The target is an aldehyde dehydrogenase family protein from the Acinetobacter calcoaceticus/baumannii complex.

Target sequence: INPMLMLPEALKNRGEKIAQDLADSVVLGCGQFCTNPGLILGIKSAEFSQLIRNLTEIMGGKPAQTMLNVGTLKSYTAGLEHLTQHQGIKHLAGQTQQGNQAQPQLFKADVELLLAGDQLLQEEIFGPATVVIEVEDKAQLIQALQSMNGQLTATLIADEADLTEFADVIPVLEEKAGRLLINGYPT

Starting minibinder sequence: GFTSLRVRKDDVDSYEVRESRDFKGRPTVVVEVRFREDGVPRRQIYEFLGVYELEEGRVRIPSPPNLPVAVIEYPSENGEIVIRFSEN

Here is the predicted structure of the unmutated complex.
């Protein structure tokens, strides 16, 4: 699963553009990329709450798309059902799936699931879906990252002040991922 | 600023900086360092939104307003390869 970290100054300065770019990344190619953003982490704040609201609106308005084949669609649909039924995960956006098209979906998960090493939360969903997680502070952000399995890619969305304040987070990301995107979006 | 990657010149196998594009066609810079850590081959890749400027002893990736400036300092005489994030 590919984590993205949304840091406070970036959210304060450009949160609306971040929400749009993130939603576009999640749904690109109907989410059929192994580097598709799977977890969106942010520290509790008014700005991260606003990002979640913007993302909920944008994802809810995204059109359905046809996946590569019916088997991929079935796997995506099963993954969505597992998340919907999971204790500690809330469905925020996405229309009910109909016919042979994949509907974009947004979920929110309790950080306690990630800290506990919950396997369902760390499974990739191959499709246009992502999960947001609020953490309490930088210490919990680091704990959450340390609880994750190793990844191919991790992303950091940051302005200059964030890099000073969160300098100790970057080595944790480097240990967890061989490729680090700085202010880019994985596809 | 702070320092992200810090590798002695003698431990570096190869180093590459190249231009690329993101999914919206916006320019990016990809930095790939292949090195040894305690004799074990490692690879770290960074990708930044922006273009780069090459100056003697460093590659500078200028940012849009409010985004960080990344600087890759490559070795001069027994130095290290260092990736720094800095103002300006």
């Amino acid at each position: 699963i590919n984590p993205m970290l949304m840091l406070p100054e970036a959210l304060k300065n450009r949160g609306e553009k971040i929400a749009q770019d993130l939603a576009d990344s999640v749904v690109l190619g109907c989410g059929q990329f192994c580097t598709n953003p799977g977890l969106i982490l942010g520290i509790k704040s008014a700005e991260f709450s606003q990002l979640i609201r913007n993302l909920t609106e944008i994802m809810g308005g995204k059109p359905a798309q046809t996946m590569l084949n019916v088997g991929t669609l079935k796997s995506y649909t099963a993954g969505l059902e597992h998340l919907t039924q999971h204790q500690g995960i809330k469905h925020l956006a996405g229309q009910t799936q109909q016919g042979n098209q994949a509907q974009p979906q947004l979920f929110k998960a309790d950080v306690e699931l990630l800290l506990a090493g919950d396997q369902l939360l760390q499974e990739e969903i191959f499709g246009p879906a992502t999960v947001v997680i609020e953490v309490e502070d930088k210490a919990q952000l680091i704990q959450a990252l340390q609880s994750m399995n190793g990844q191919l890619t991790a992303t950091l969305i940051a302005d200059e002040a964030d890099l000073t304040e969160f300098a100790d987070v970057i080595p944790v990301l480097e240990e967890k991922a061989g490729r680090l995107l700085i202010n880019g979006y994985p596809t | 600023g702070f320092t992200s990657l810090r590798v002695r010149k003698d431990d570096v196998d190869s180093y590459e900086v190249r231009e690329s594009r993101d999914f919206k066609g916006r320019p990016t810079v990809v930095v790939e360092v292949r090195f040894r850590e305690d004799g074990v081959p490692r690879r770290q890749i960074y990708e930044f939104l922006g273009v780069y400027e090459l100056e003697e002893g460093r590659v500078r990736i200028p940012s849009p307003p409010n985004l960080p400036v990344a600087v890759i300092e490559y070795p001069s005489e027994n130095g290290e390869i260092v990736i720094r994030f800095s103002e300006n």

All structures and binding effects here are model predictions, and experiments might show something different.

The first variant carried L67K, in a binder loop where leucine rested against the target's R14. It ranked about the same as the starting design, which remained the current lead. The lysine gave up R14 and only grazed the target's E160, so the added charge apparently found no firm partner.

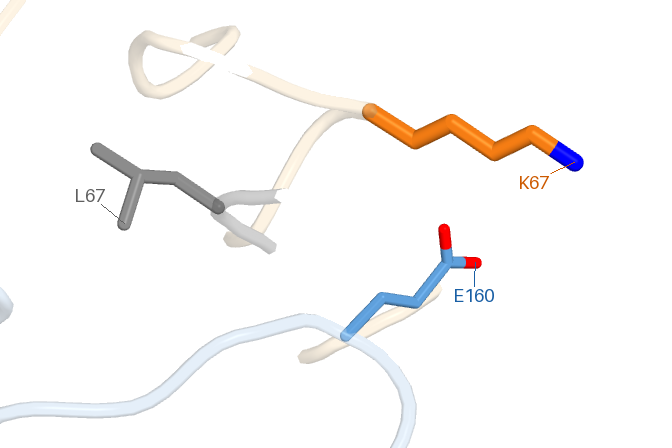
L67K beside target E160, with the old binder laid onto the new pose; in the close-ups the old side chain is gray, the new one orange and target residues blue. Only one of the repeated predictions is pictured each time, with dashes for its possible hydrogen bonds; the description keeps to bonds found in a majority of the models.

S4K/Q44K changed two binder strands. S4 had hydrogen-bonded to the target's E174, while Q44 lay against E174 and hydrogen-bonded to the backbone of A177 and G178. Predicted affinity was lower. K4 formed a salt bridge with E174 and touched I170, and K44 bonded to the backbone of E174 and A177. These plausible contacts did not explain the loss, and this variant alone could not separate the two mutations.

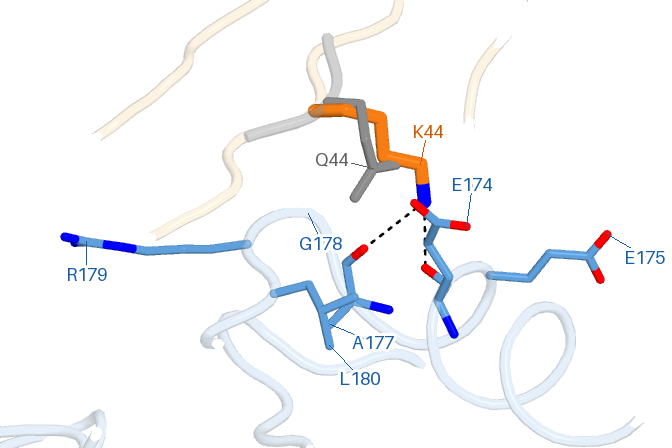
Q44K with target residues E174, E175 and A177 to L180.

Next came E47M/F48L, on the binder's fourth strand, which paired with a target strand. E47 made backbone hydrogen bonds to the target's L180 and I182 and a salt bridge with R179, and F48 sat against I182. The variant ranked far worse, and no reliable bound arrangement emerged. Shrinking F48 may have removed support for the strand pairing, though the methionine could also have contributed.

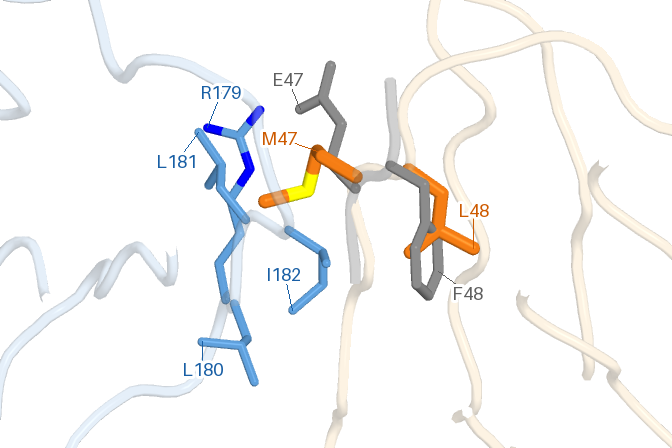
E47M/F48L laid onto the earlier design's pose, with target R179, L180, L181 and I182.

F23L/F85Y replaced two binder phenylalanines. F23 reached from a loop into a patch formed by the target's D24, S25, L28, Y185 and T187, and F85, on a strand, met L163 and I182. Predicted affinity fell sharply, and the complex could not be modelled with confidence. Leucine might have underfilled the first site, or the tyrosine hydroxyl might have suited the nonpolar second site poorly.

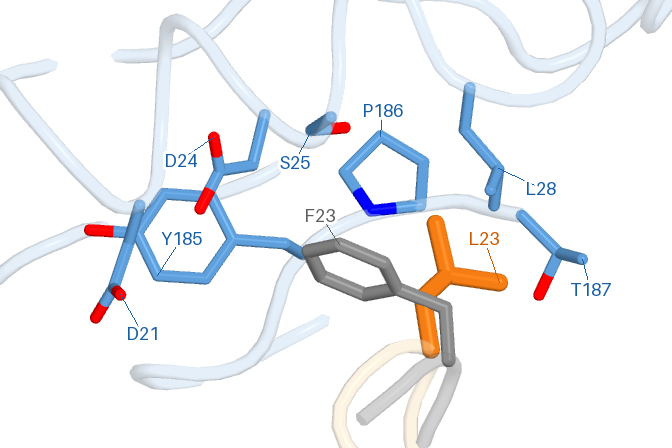
F23L among target D21, D24, S25, L28 and Y185 to T187.

Q44E altered the binder glutamine that lay against the target's E174 and bonded to the backbone of A177 and G178. This variant ranked far worse than the current lead and had no dependable placement on the target. Glutamate matches glutamine in size but cannot donate side-chain hydrogen bonds to backbone carbonyls. Its negative charge was probably also repelled by E174.

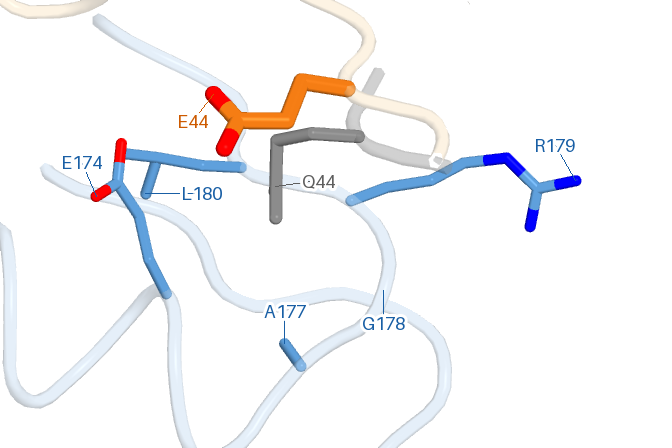
Q44E near target E174 and A177 to L180.

R43E reversed the charge one position earlier, where the binder's arginine only brushed the target's G178. Predicted affinity was essentially unchanged, and the mutation was not kept. Glutamate brushed G178 too, while elsewhere the binder's F2 left L163 and its Y46 no longer lay against E174. Neighbors on a strand point in opposite directions, which may explain why position 43 tolerated a charge that position 44 did not.

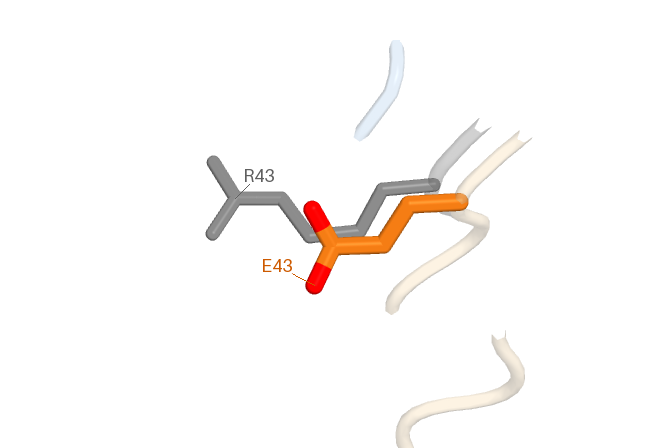
R43E, with no target residue close enough to be drawn.

F23Y added a hydroxyl to the binder ring nestled among the target's D24, S25, L28, Y185 and T187. The ranking was far worse, and the binding mode became uncertain. A snug site may have left no room for the hydroxyl, or buried it without a partner. This single mutation showed how sensitive position 23 was, although it did not establish what caused the loss in F23L/F85Y.

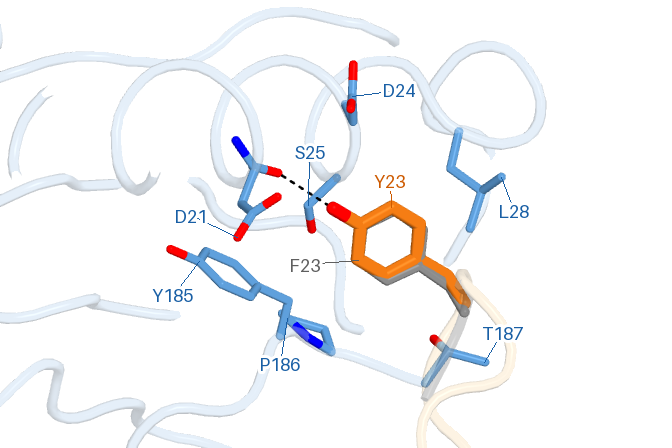
F23Y with target D21, D24, S25, L28 and Y185 to T187.

Q44K was then tested alone, replacing the binder's link to target E174 and the A177 and G178 backbone. It ranked better and became the current lead. The lysine made only light contact with E174 and G178. The binder's F2 shifted from L163 toward P171 and E174, while its Y46 lost its hydrogen bond to E174 and gained contact with I182. A positive charge probably suited this acidic neighborhood, consistent with the result for Q44E. By comparison, S4K now looked like the liability in the earlier pair.

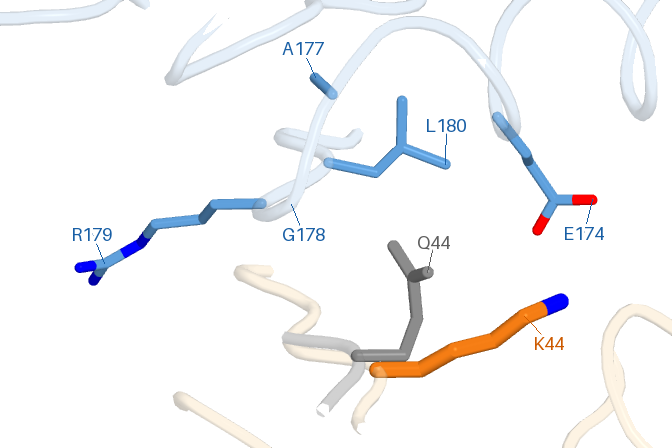
Q44K alongside target E174 and A177 to L180.

In the current lead, the binder's Y46 leaned on the target's I182 from the pairing strand. Y46R gave a much lower predicted affinity, with no trustworthy model of the complex. Arginine might in principle have reached the target's E174, but the position seemed to need a broad ring over the nonpolar surface more than it needed a charge.

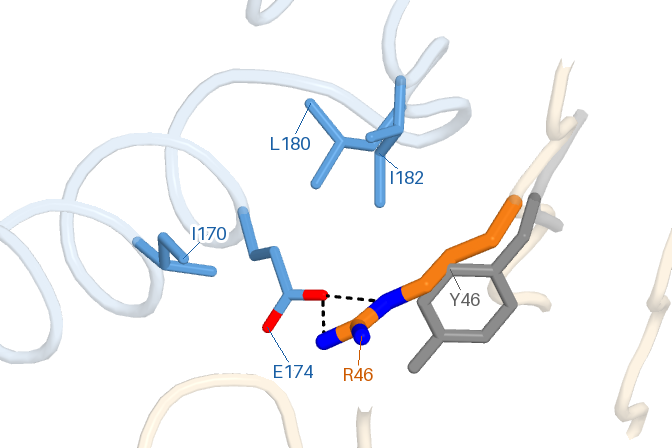
Y46R with target I170, E174, L180 and I182.

F48Y/F85N made two binder side chains more polar. F48 touched the target's I182, and F85 now covered L156, L163, L180 and I182. The pair ranked worse. Y48 kept its contact with I182, but N85 barely reached L163 and I182. Elsewhere, the binder's K44 gained backbone hydrogen bonds and its F2 traded P171 for L163. Lost hydrophobic coverage at position 85 was a likely cause, though neither mutation was tested alone.

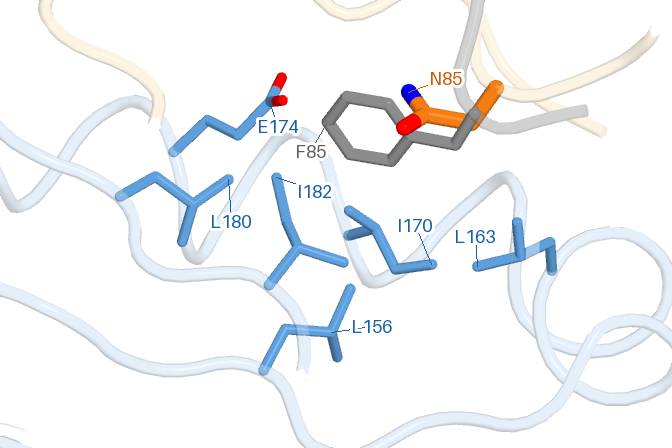
F85N facing target L156, L163, I170, E174, L180 and I182.

S4L removed the hydrogen bond between the binder's serine and the target's E174. Predicted affinity was higher, and the mutation joined Q44K in the current lead. Leucine lightly touched I170, E174, L180 and I182. E174 now formed a salt bridge with the binder's K44 and regained its hydrogen bond with Y46, although F2 slipped off E174 and F85 off L180. Leucine probably suited these mostly nonpolar surroundings better than serine or lysine, while leaving E174 to other partners.

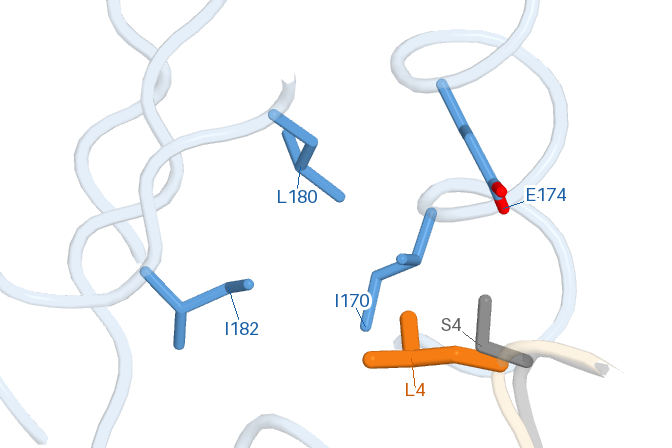
S4L near target I170, E174, L180 and I182.

Y46V shortened a binder residue that by now hydrogen-bonded to the target's E174 and lay across E174, L180 and I182. It ranked far worse. Valine kept only marginal contact with L180 and I182. The binder's N66 gained a backbone hydrogen bond to E160, and its L67 left R14. Together with Y46R, this suggested that neither length nor hydrophobicity alone could replace the tyrosine.

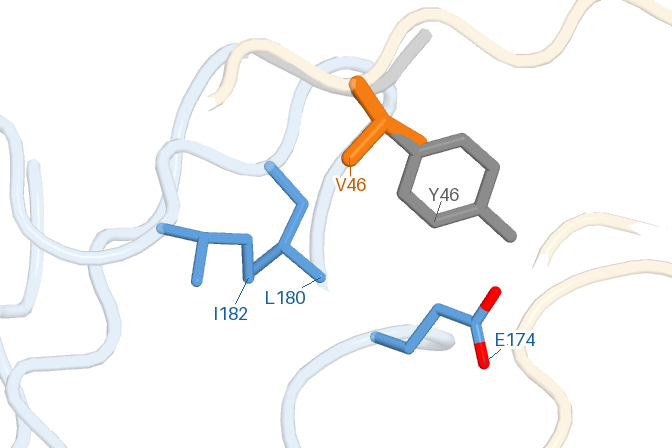
Y46V with target E174, L180 and I182.

The next variant was E47F/V59I. The binder's E47 paired with the backbone of target L180 and I182, touched L181 and formed a salt bridge with R179, whereas V59 had no lasting contact with the target. Predicted affinity rose, and both mutations were carried forward. F47 preserved the backbone pairing and the L181 contact, so the salt bridge proved dispensable. The binder's K44 gained bonds to the E174 and A177 backbone, and its R18 was no longer near the like-charged R179. The ring may have covered L181 well, but I59, still away from the target, could have helped through the fold.

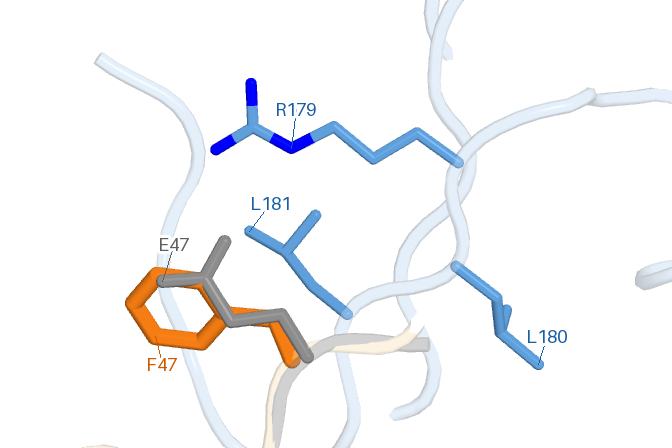
E47F beside target R179, L180 and L181.

P75L/E87R changed two binder loop residues, neither of which consistently touched the target in the current lead. This combination ranked far worse. R87 formed a salt bridge with the target's E160, and L75 stayed out of the interface. The binder's F23 lost contact with T187, and its K44 with G178. Removing the proline may have loosened a loop that supported the fold, a cost that an attractive new contact need not repay.

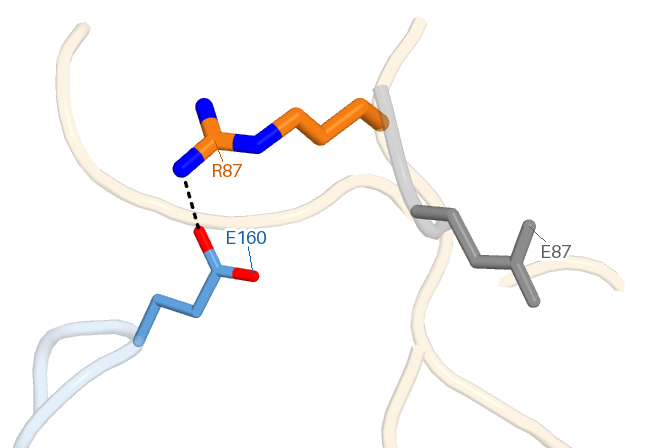
E87R and target E160, with the old binder laid onto the new pose.

Y15L/E87R paired the same arginine with a mutation on the binder's second strand. Neither Y15 nor E87 had a persistent target contact. The variant ranked better and became the current lead. L15 remained off the interface and R87 only skimmed the target's E160, so direct contacts explained little. Removing a negative charge near E160 may have helped, as may Y15L. The contrast with the previous variant pointed to P75L as the likely source of that loss.

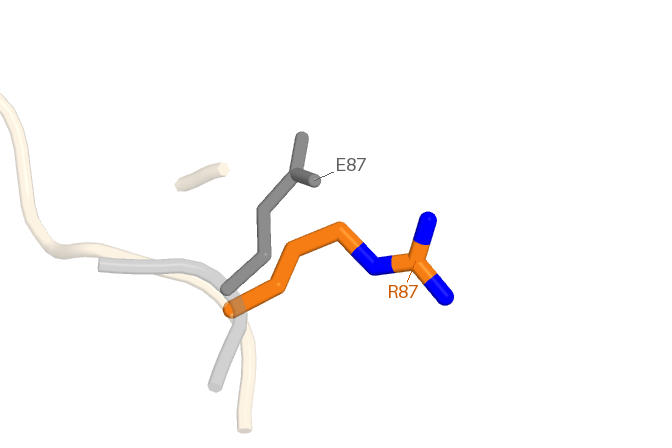
E87R, with no target residue near enough to be shown.

The best design overall combined S4L, Y15L, Q44K, E47F, V59I and E87R. It ranked far better than the starting design, and its interface was predicted with confidence.

Final sequence: GFTLLRVRKDDVDSLEVRESRDFKGRPTVVVEVRFREDGVPRRKIYFFLGVYELEEGRIRIPSPPNLPVAVIEYPSENGEIVIRFSRN

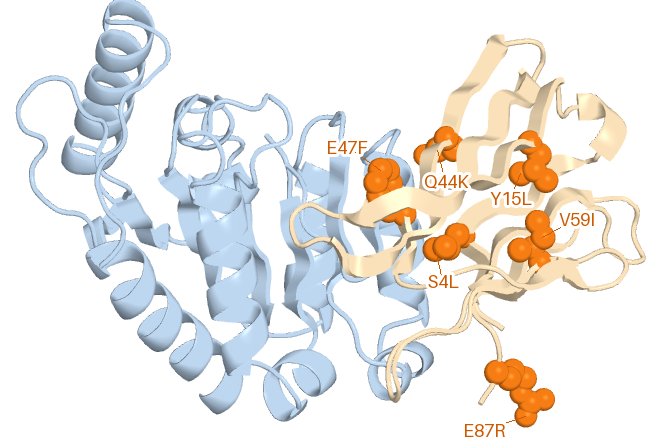
The final complex, with the target pale blue, the binder pale orange and the side chains that differ from the start as orange spheres.

The predictions favored a binder whose residues 45 to 47 paired through the backbone with the target's G178 to I182, supported by aromatic side chains. Position 46 preferred tyrosine, able to cover the target's L180 and hydrogen-bond to E174. Phenylalanines at 48 and 85 covered the target's I182 and, for F85, L163, although changes there were tested only in pairs. Position 47 accommodated a ring against L181. Around the target's E174, lysine was favored at binder position 44 and leucine at position 4. At a second patch, binder F23 filled the site by the target's L28 and Y185, while binder K24 and R26 formed salt bridges with the acidic D21 and, for K24, D24.

The predictions argued against a negative charge at binder position 44, a hydroxyl on the ring at 23, and arginine or valine at 46. Less directly, they disfavored lysine at 4, a small polar residue at 85 and loss of the proline at 75. Overall, they favored keeping the aromatic contacts and strand pairing intact, and a new salt bridge was no guarantee of higher predicted affinity.